The target is Mini-ribonuclease 3 from the Terrabacteria group.

Target sequence: MLVMVMKSENPLVMAYMGDAVYELYIREYLIKSGICKAGDLQKSSLDYVSAKSQRKHLERLEDESFLTEEEIDIVKWGRNAKGAKTKHADIVTYRLATGFEALIGKLYFEGKIERIKDIVNFIVGG

Starting binder sequence: GPSMEEKAKELFPLYMSFYDMEEFKKILKKMYPDLSDEEIEKLIEMLDDLLDEYLDEEDKKKRNQ

Predicted complex (target, then binder):
């Protein structure tokens, strides 16, 4: 674990992992909320995991000062990554969603699982 | 004709509106058939630099308001 965290230098790799981690906690939330059909779970998940939704969540987190300065720096680091290609969202939305996912991935590799849960609970509670 | 910098500035609003980069590259090749693949990639790099500046400027506006 610690060796892997020390080797992470690519924001797109962090966003790649963050995408999976964030979706894991969203799926857990949706199932625990009582949604019992796979089609309904898939439809509801888009309200949280699509690039447009991730942009809205990030904007709310920033507007309510929920993120630390260090976390904001990680978001900017992911947002400014070169070589990313958008599909199904405009480039601004894609860049911002990538910044959000890079934050989640970075927190995951730092072992800050409770912080990830705090962020997810803020997102689903609002 | 316009310089690469002038092309990038004219294209930036369109770049910001696209949601499929492969389609955007196809449009660039049609608009500028004399540009090489390397020149198209340079143009996209210049558009990404403009996007970085745009996002940084938006952050400054939020802090100053």
């Amino acid at each position: 674990m610690l060796v892997m965290v020390m080797k992470s230098e690519n924001p797109l790799v962090m966003a790649y992992m963050g995408d999976a981690v964030y979706e894991l906690y969203i799926r857990e939330y949706l199932i625990k909320s009582g949604i019992c059909k796979a089609g309904d779970l898939q439809k509801s998940s888009l309200d949280y995991v699509s690039a447009k939704s991730q942009r809205k969540h990030l904007e709310r987190l920033e507007d309510e000062s929920f993120l630390t300065e260090e976390e904001i720096d990680i978001v900017k680091w992911g947002r400014n990554a070169k070589g990313a290609k958008t599909k199904h969202a405009d480039i601004v939305t894609y860049r911002l969603a990538t910044g959000f996912e890079a934050l989640i991935g970075k927190l995951y590799f730092e072992g800050k699982i409770e912080r990830i849960k705090d962020i997810v609970n803020f997102i689903v509670g609002g | 004709g316009p310089s690469m910098e002038e092309k990038a500035k004219e294209l930036f609003p369109l770049y910001m509106s696209f949601y499929d980069m492969e389609e955007f590259k196809k449009i660039l090749k049609k608009m500028y058939p004399d540009l090489s693949d390397e020149e198209i990639e340079k143009l996209i790099e210049m558009l990404d630099d403009l996007l970085d500046e745009y996002l940084d400027e938006e952050d400054k506006k939020k802090r100053n308001q």

All structures and changes in binding described here are computed predictions, not measurements.

## Variant 1

The binder with F18M/L55E should bind the target less avidly than the starting design. Binder L55, in helix 3, originally rests against target R79, while loop residue F18 only grazes the target. Glutamate might seem a good partner for arginine, but the variant has no reliable modelled pose in which to check that pairing. The starting design stays.

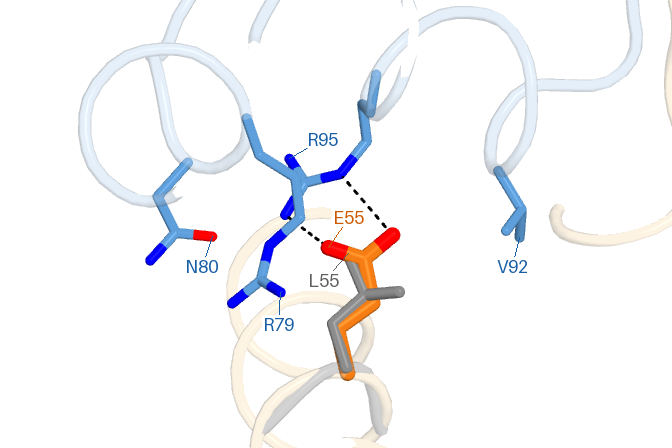
L55E near target R79, V92 and R95, with the old side chain gray, the new one orange and target residues blue. Only one of the repeated predictions is pictured each time, with dashes for its possible hydrogen bonds; some don't hold up in repeat predictions, and the text doesn't count them.

## Variant 2

D20L/L55V, compared with the starting design, produces much looser predicted binding and is discarded. Binder D20 originally brushes target T86. No dependable pose emerges, though the shorter, β-branched valine may reach target R79 poorly and suit the helix less well than leucine.

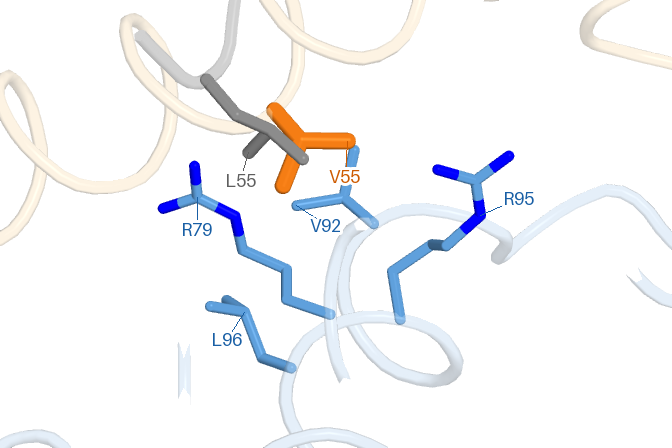
L55V among target R79, V92, R95 and L96.

## Variant 3

Once F18Y/D52Y/L55R is introduced, the binder is expected to bind far more loosely, so the starting design stands. Binder D52 normally forms salt bridges with target K82 and R95. The new pose is uncertain, but removing an acid and adding arginine probably suits this basic patch badly.

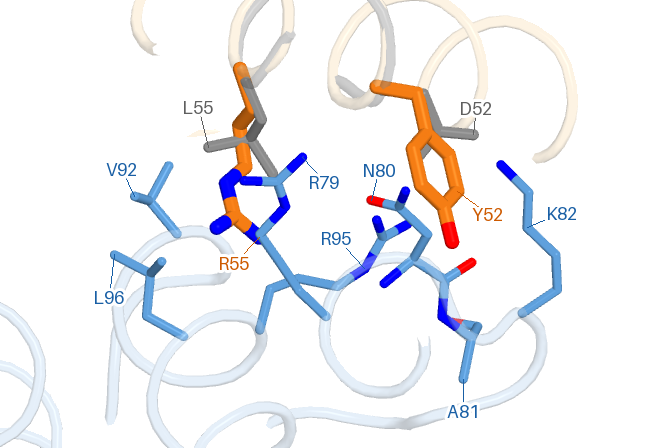
D52Y and L55R laid onto the earlier pose, near target R79, K82 and R95.

## Variant 4

Predicted binding under D52H/D59R is impaired, and the pair is dropped. It removes the acids that pair with target K82 and R95 (binder D52) and target K76 and R79 (binder D59). Lost charge complementarity is a plausible cause, although the variant cannot be placed with confidence.

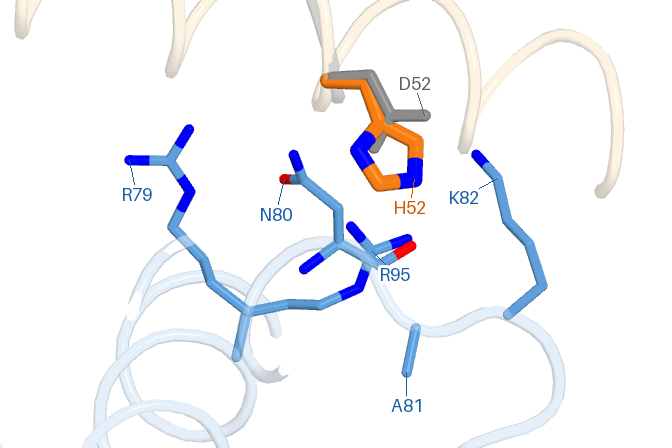
D52H laid onto the earlier pose, near target N80, K82 and R95.

## Variant 5

The binder with F18Q/D48E should bind about as avidly as the starting design. Binder Q18 gains a backbone hydrogen bond with target I91, while position 48 trades its salt bridge to target R95 for packing against K82. Gain and loss may cancel, and the variant is not kept.

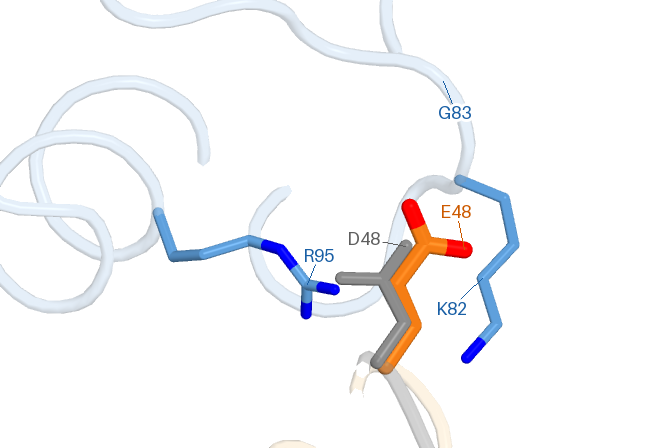
D48E beside target K82, G83 and R95.

## Variant 6

D52Q/L55W/D56E produces roughly equivalent predicted binding, leaving the starting design in place. Binder positions 52 and 56 lose their salt bridges, and D59 loses its bridge to target K76. Tryptophan, however, reaches target V92 and L96 as well as R79, and this broader packing may compensate.

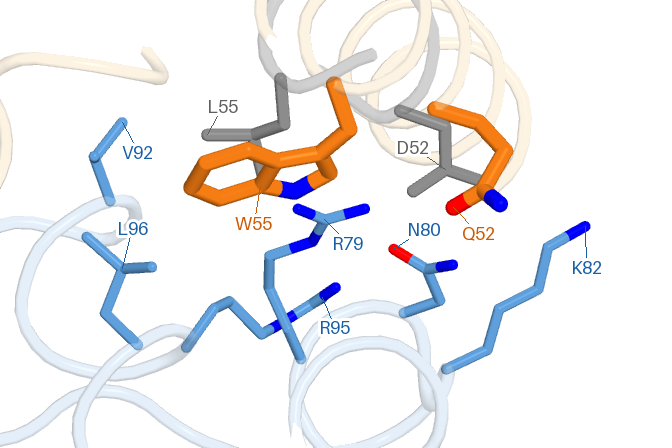
L55W and D52Q near target R79, N80, V92 and L96.

## Variant 7

With L51E/L55P/D59K in place, the binder is predicted to bind far more loosely, and the set is rejected. Binder L51 originally lies against target I91 and R95. Without a trustworthy pose, chemistry suggests several causes: glutamate replaces a hydrophobic contact, proline disrupts helix 3, and lysine reverses a charge facing target K76 and R79.

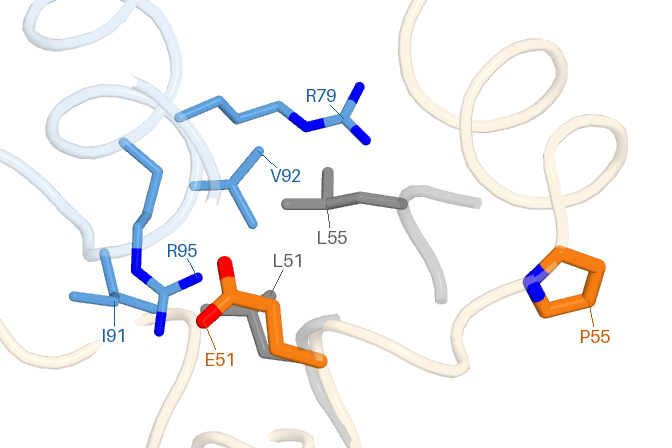
L51E and L55P laid onto the earlier pose, near target R79, I91, V92 and R95.

## Variant 8

Modelled binding under Y15M/S17R/D52E is essentially preserved, and the starting design remains. Binder position 15 loses its packing on target I91, R17 finds no lasting partner, and E52 lies against target N80 instead of forming salt bridges. Binder D59 also nears the like charge of target E62. The contacts do not explain this tolerance.

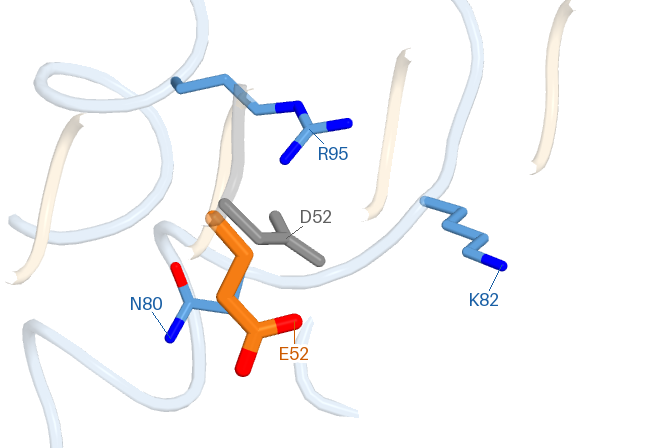
D52E beside target N80, K82 and R95.

## Variant 9

The binder with Y19E/D59E should bind more avidly than the starting design. In the binder's loop, Y19 leaned on target H88 and A89; E19 makes a backbone hydrogen bond with H88 and touches A89 and D90, despite the latter's like charge. Binder E59 packs and pairs with target K76 but gives up R79. Either substitution could supply the gain, and both enter the best design so far.

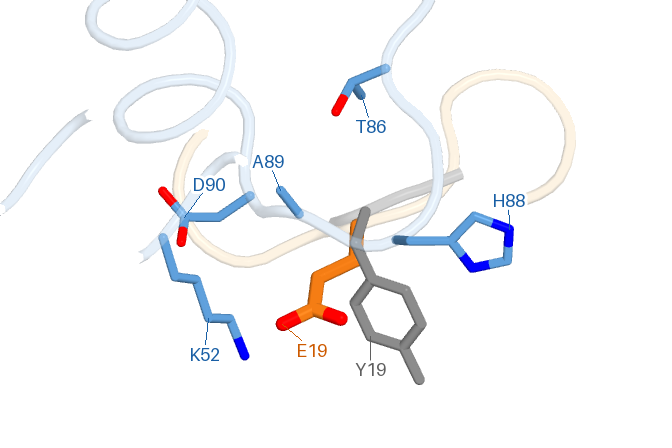
Y19E beside target H88, A89 and D90.

## Variant 10

F18Y/D48P, compared with the best design so far, produces much looser predicted binding and is discarded. Binder D48 lies against target K82 and pairs with R95. Proline removes that charge and probably distorts helix 3, but no reliable pose results, and Y18 may also contribute.

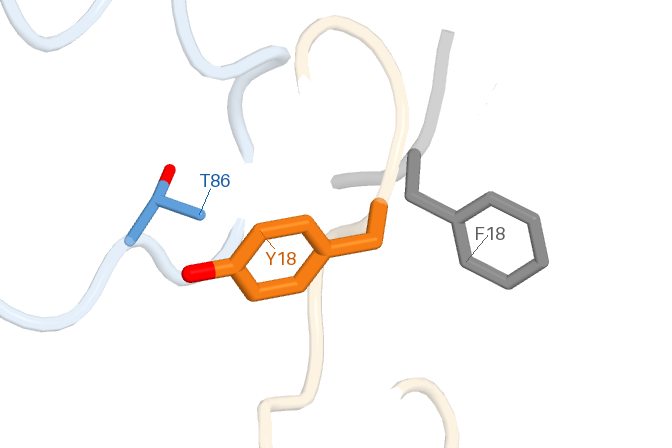
F18Y laid onto the earlier pose, near target T86.

## Variant 11

Once M16W/M21Y/D52Q is introduced, the binder is expected to bind more loosely, so the set is dropped. Binder W16 still touches target V92, and Y21 keeps the backbone hydrogen bond to target T86. The clearest loss is at binder Q52, where a hydrogen bond to the backbone of target N80 may poorly replace the salt bridges to K82 and R95.

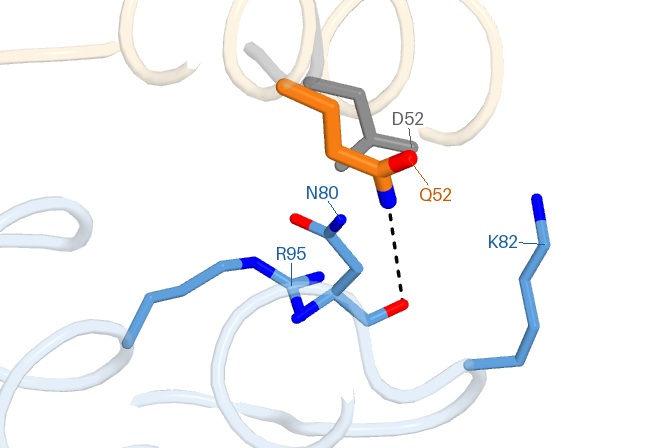
D52Q beside target N80, K82 and R95.

## Variant 12

Predicted binding under E19T/E22D is about the same, and the pair is not retained. Binder T19 keeps the backbone hydrogen bond with target H88 and the contact with A89, while binder position 22 remains peripheral. This suggests that backbone placement matters more than charge at position 19.

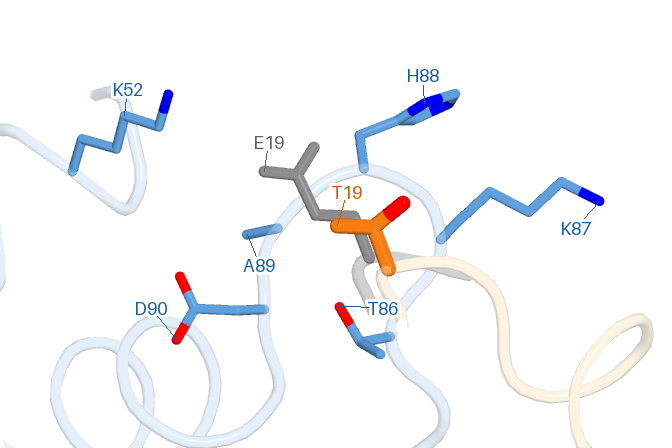
E19T beside target H88, A89 and D90.

## Variant 13

The binder with E19L/L55Y should bind far less avidly than the best design so far, which stays. The substitutions alter residues that contact the target's H88 loop and R79, and the resulting pose is uncertain. Bulk alone is a weak explanation, since variant 6 tolerates tryptophan at position 55.

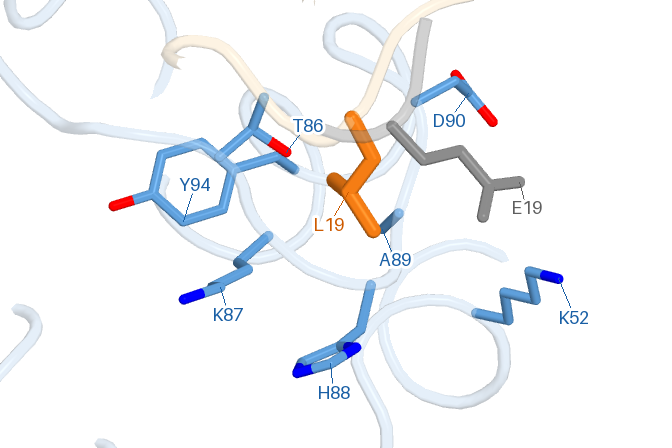
E19L laid onto the earlier pose, near target H88, A89 and D90.

## Variant 14

M21N/D49W/D52Y produces much looser predicted binding and is rejected. Aromatic residues replace the binder acids that paired with target K82 and R95, and N21 loses the backbone hydrogen bond to target T86. New packing by binder Y54 and L55 on target V92 and L96, respectively, apparently cannot make up the difference.

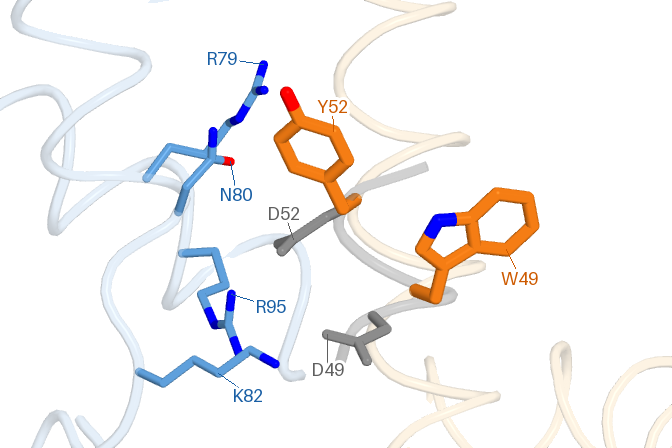
D52Y and D49W near target R79, N80, K82 and R95.

## Variant 15

With F18Q/K62R in place, the binder is predicted to bind far more tightly and becomes the best design so far. Binder K62 only skimmed target D63, whereas R62 forms salt bridges with target E59 and E62, a role suited to its broad guanidinium group. Binder Q18 again bonds to the backbone of target I91, L55 extends to target R95 and L96, and D56 pairs with target K76. The neutral result of variant 5 points toward arginine as the main contributor, but neither substitution is tested alone.

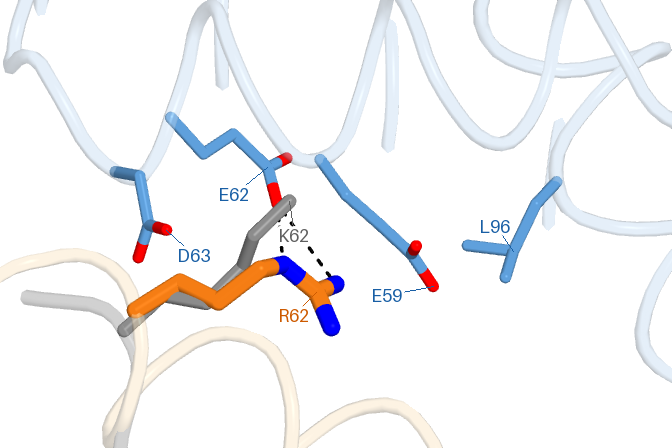
K62R near target E59, E62 and D63, with the old binder laid onto the new pose.

## Variant 16

Computed binding under D52I/R63K/N64L is impaired, and the set is discarded. Binder I52 touches target N80 but cannot pair with K82 or R95. Binder position 63 leaves target I72 and sits near the like charge of K76, while R62 loses its bridge to target E59. Any of these may matter; binder position 64 has no stable contact either way.

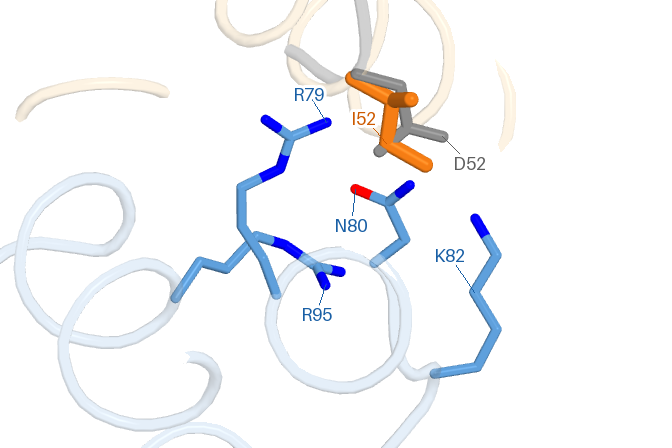
D52I beside target N80, K82 and R95.

## Variant 17

The binder with M16Y/L55E/R63K should bind far less avidly than the best design so far, which stays. Binder Y16 still touches target V92, and E55 gains salt bridges with target R79 and R95 but loses packing on R95 and L96. Binder K63 leaves target I72, and the bridges from binder D48 to target R95 and from binder R62 to target E59 disappear. The new charge pairs seem unable to repay these losses.

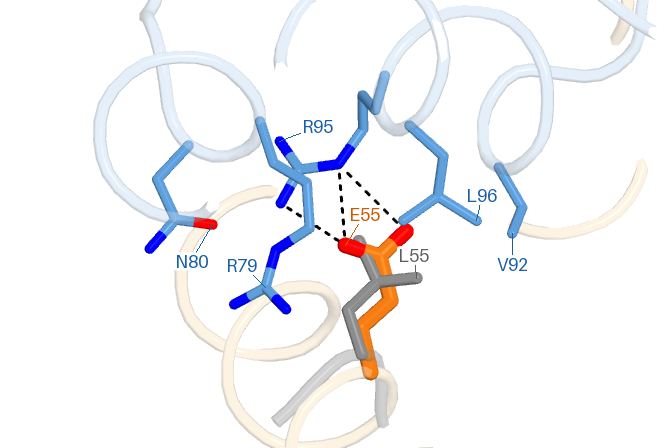
L55E among target R79, V92, R95 and L96.

## Variant 18

M16K/S17K/E59M, compared with the best design so far, produces tighter predicted binding, and all three are kept. Binder E59 had only glancing contacts, whereas flexible, nonpolar M59 settles against target E62, I72, V75 and K76. Contacts at binder positions 16 and 17 are unchanged, so methionine packing is a likely, though unisolated, cause.

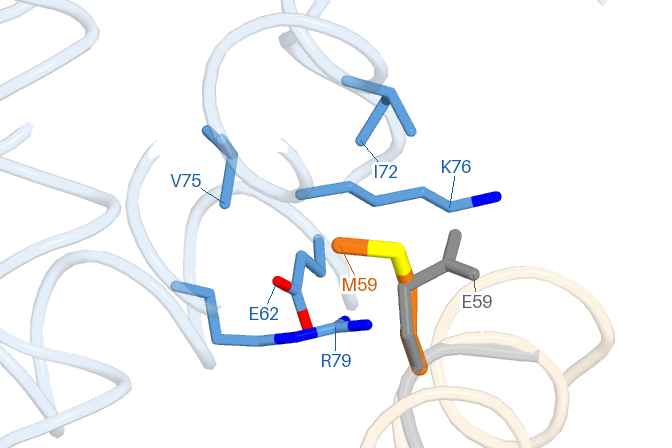
E59M among target E62, I72, V75 and K76.

## What the predictions favor

The best design overall carries M16K/S17K/F18Q/Y19E/D59M/K62R and is predicted to bind far more tightly than the start, with a confidently modelled interface.

Final binder sequence: GPSMEEKAKELFPLYKKQEDMEEFKKILKKMYPDLSDEEIEKLIEMLDDLLDEYLDEEMKKRRNQ

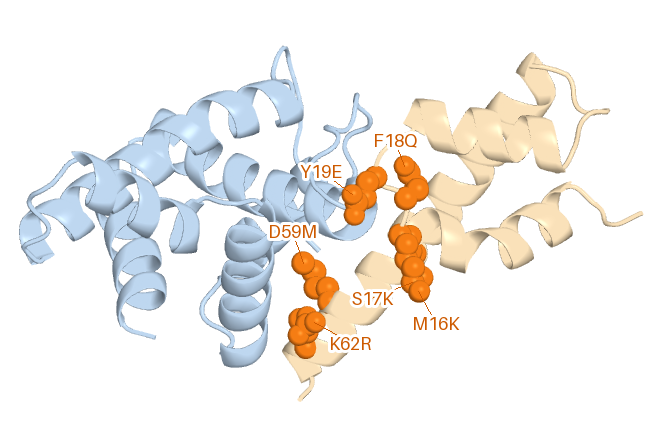
The final complex, with the target pale blue, the binder pale orange and side chains that differ from the start as orange spheres.

Because the substitutions come in groups, preferences at single positions are inferences. The predictions favor a binder whose helix 3 matches the target's charges: aspartates at 48, 52 and 56 face target R95 and R79, arginine at 62 meets target E59, E62 and D63, and arginine at 63 pairs with target E69. Among these sit nonpolar binder side chains, with leucine at 51 against target I91, leucine at 55 against target R79, R95 and L96, and methionine at 59 against target I72 and V75. In the binder's loop, the predictions favor glutamine at 18, whose backbone bonds to target I91, and a polar residue such as glutamate or threonine at 19.

They disfavor proline within helix 3, positive charge facing the target's basic patch, and aromatic or hydrophobic replacements for binder D52. Binder L55 is best left in place: only the variant with tryptophan holds level, and the glutamate variants fare worse even when new salt bridges form.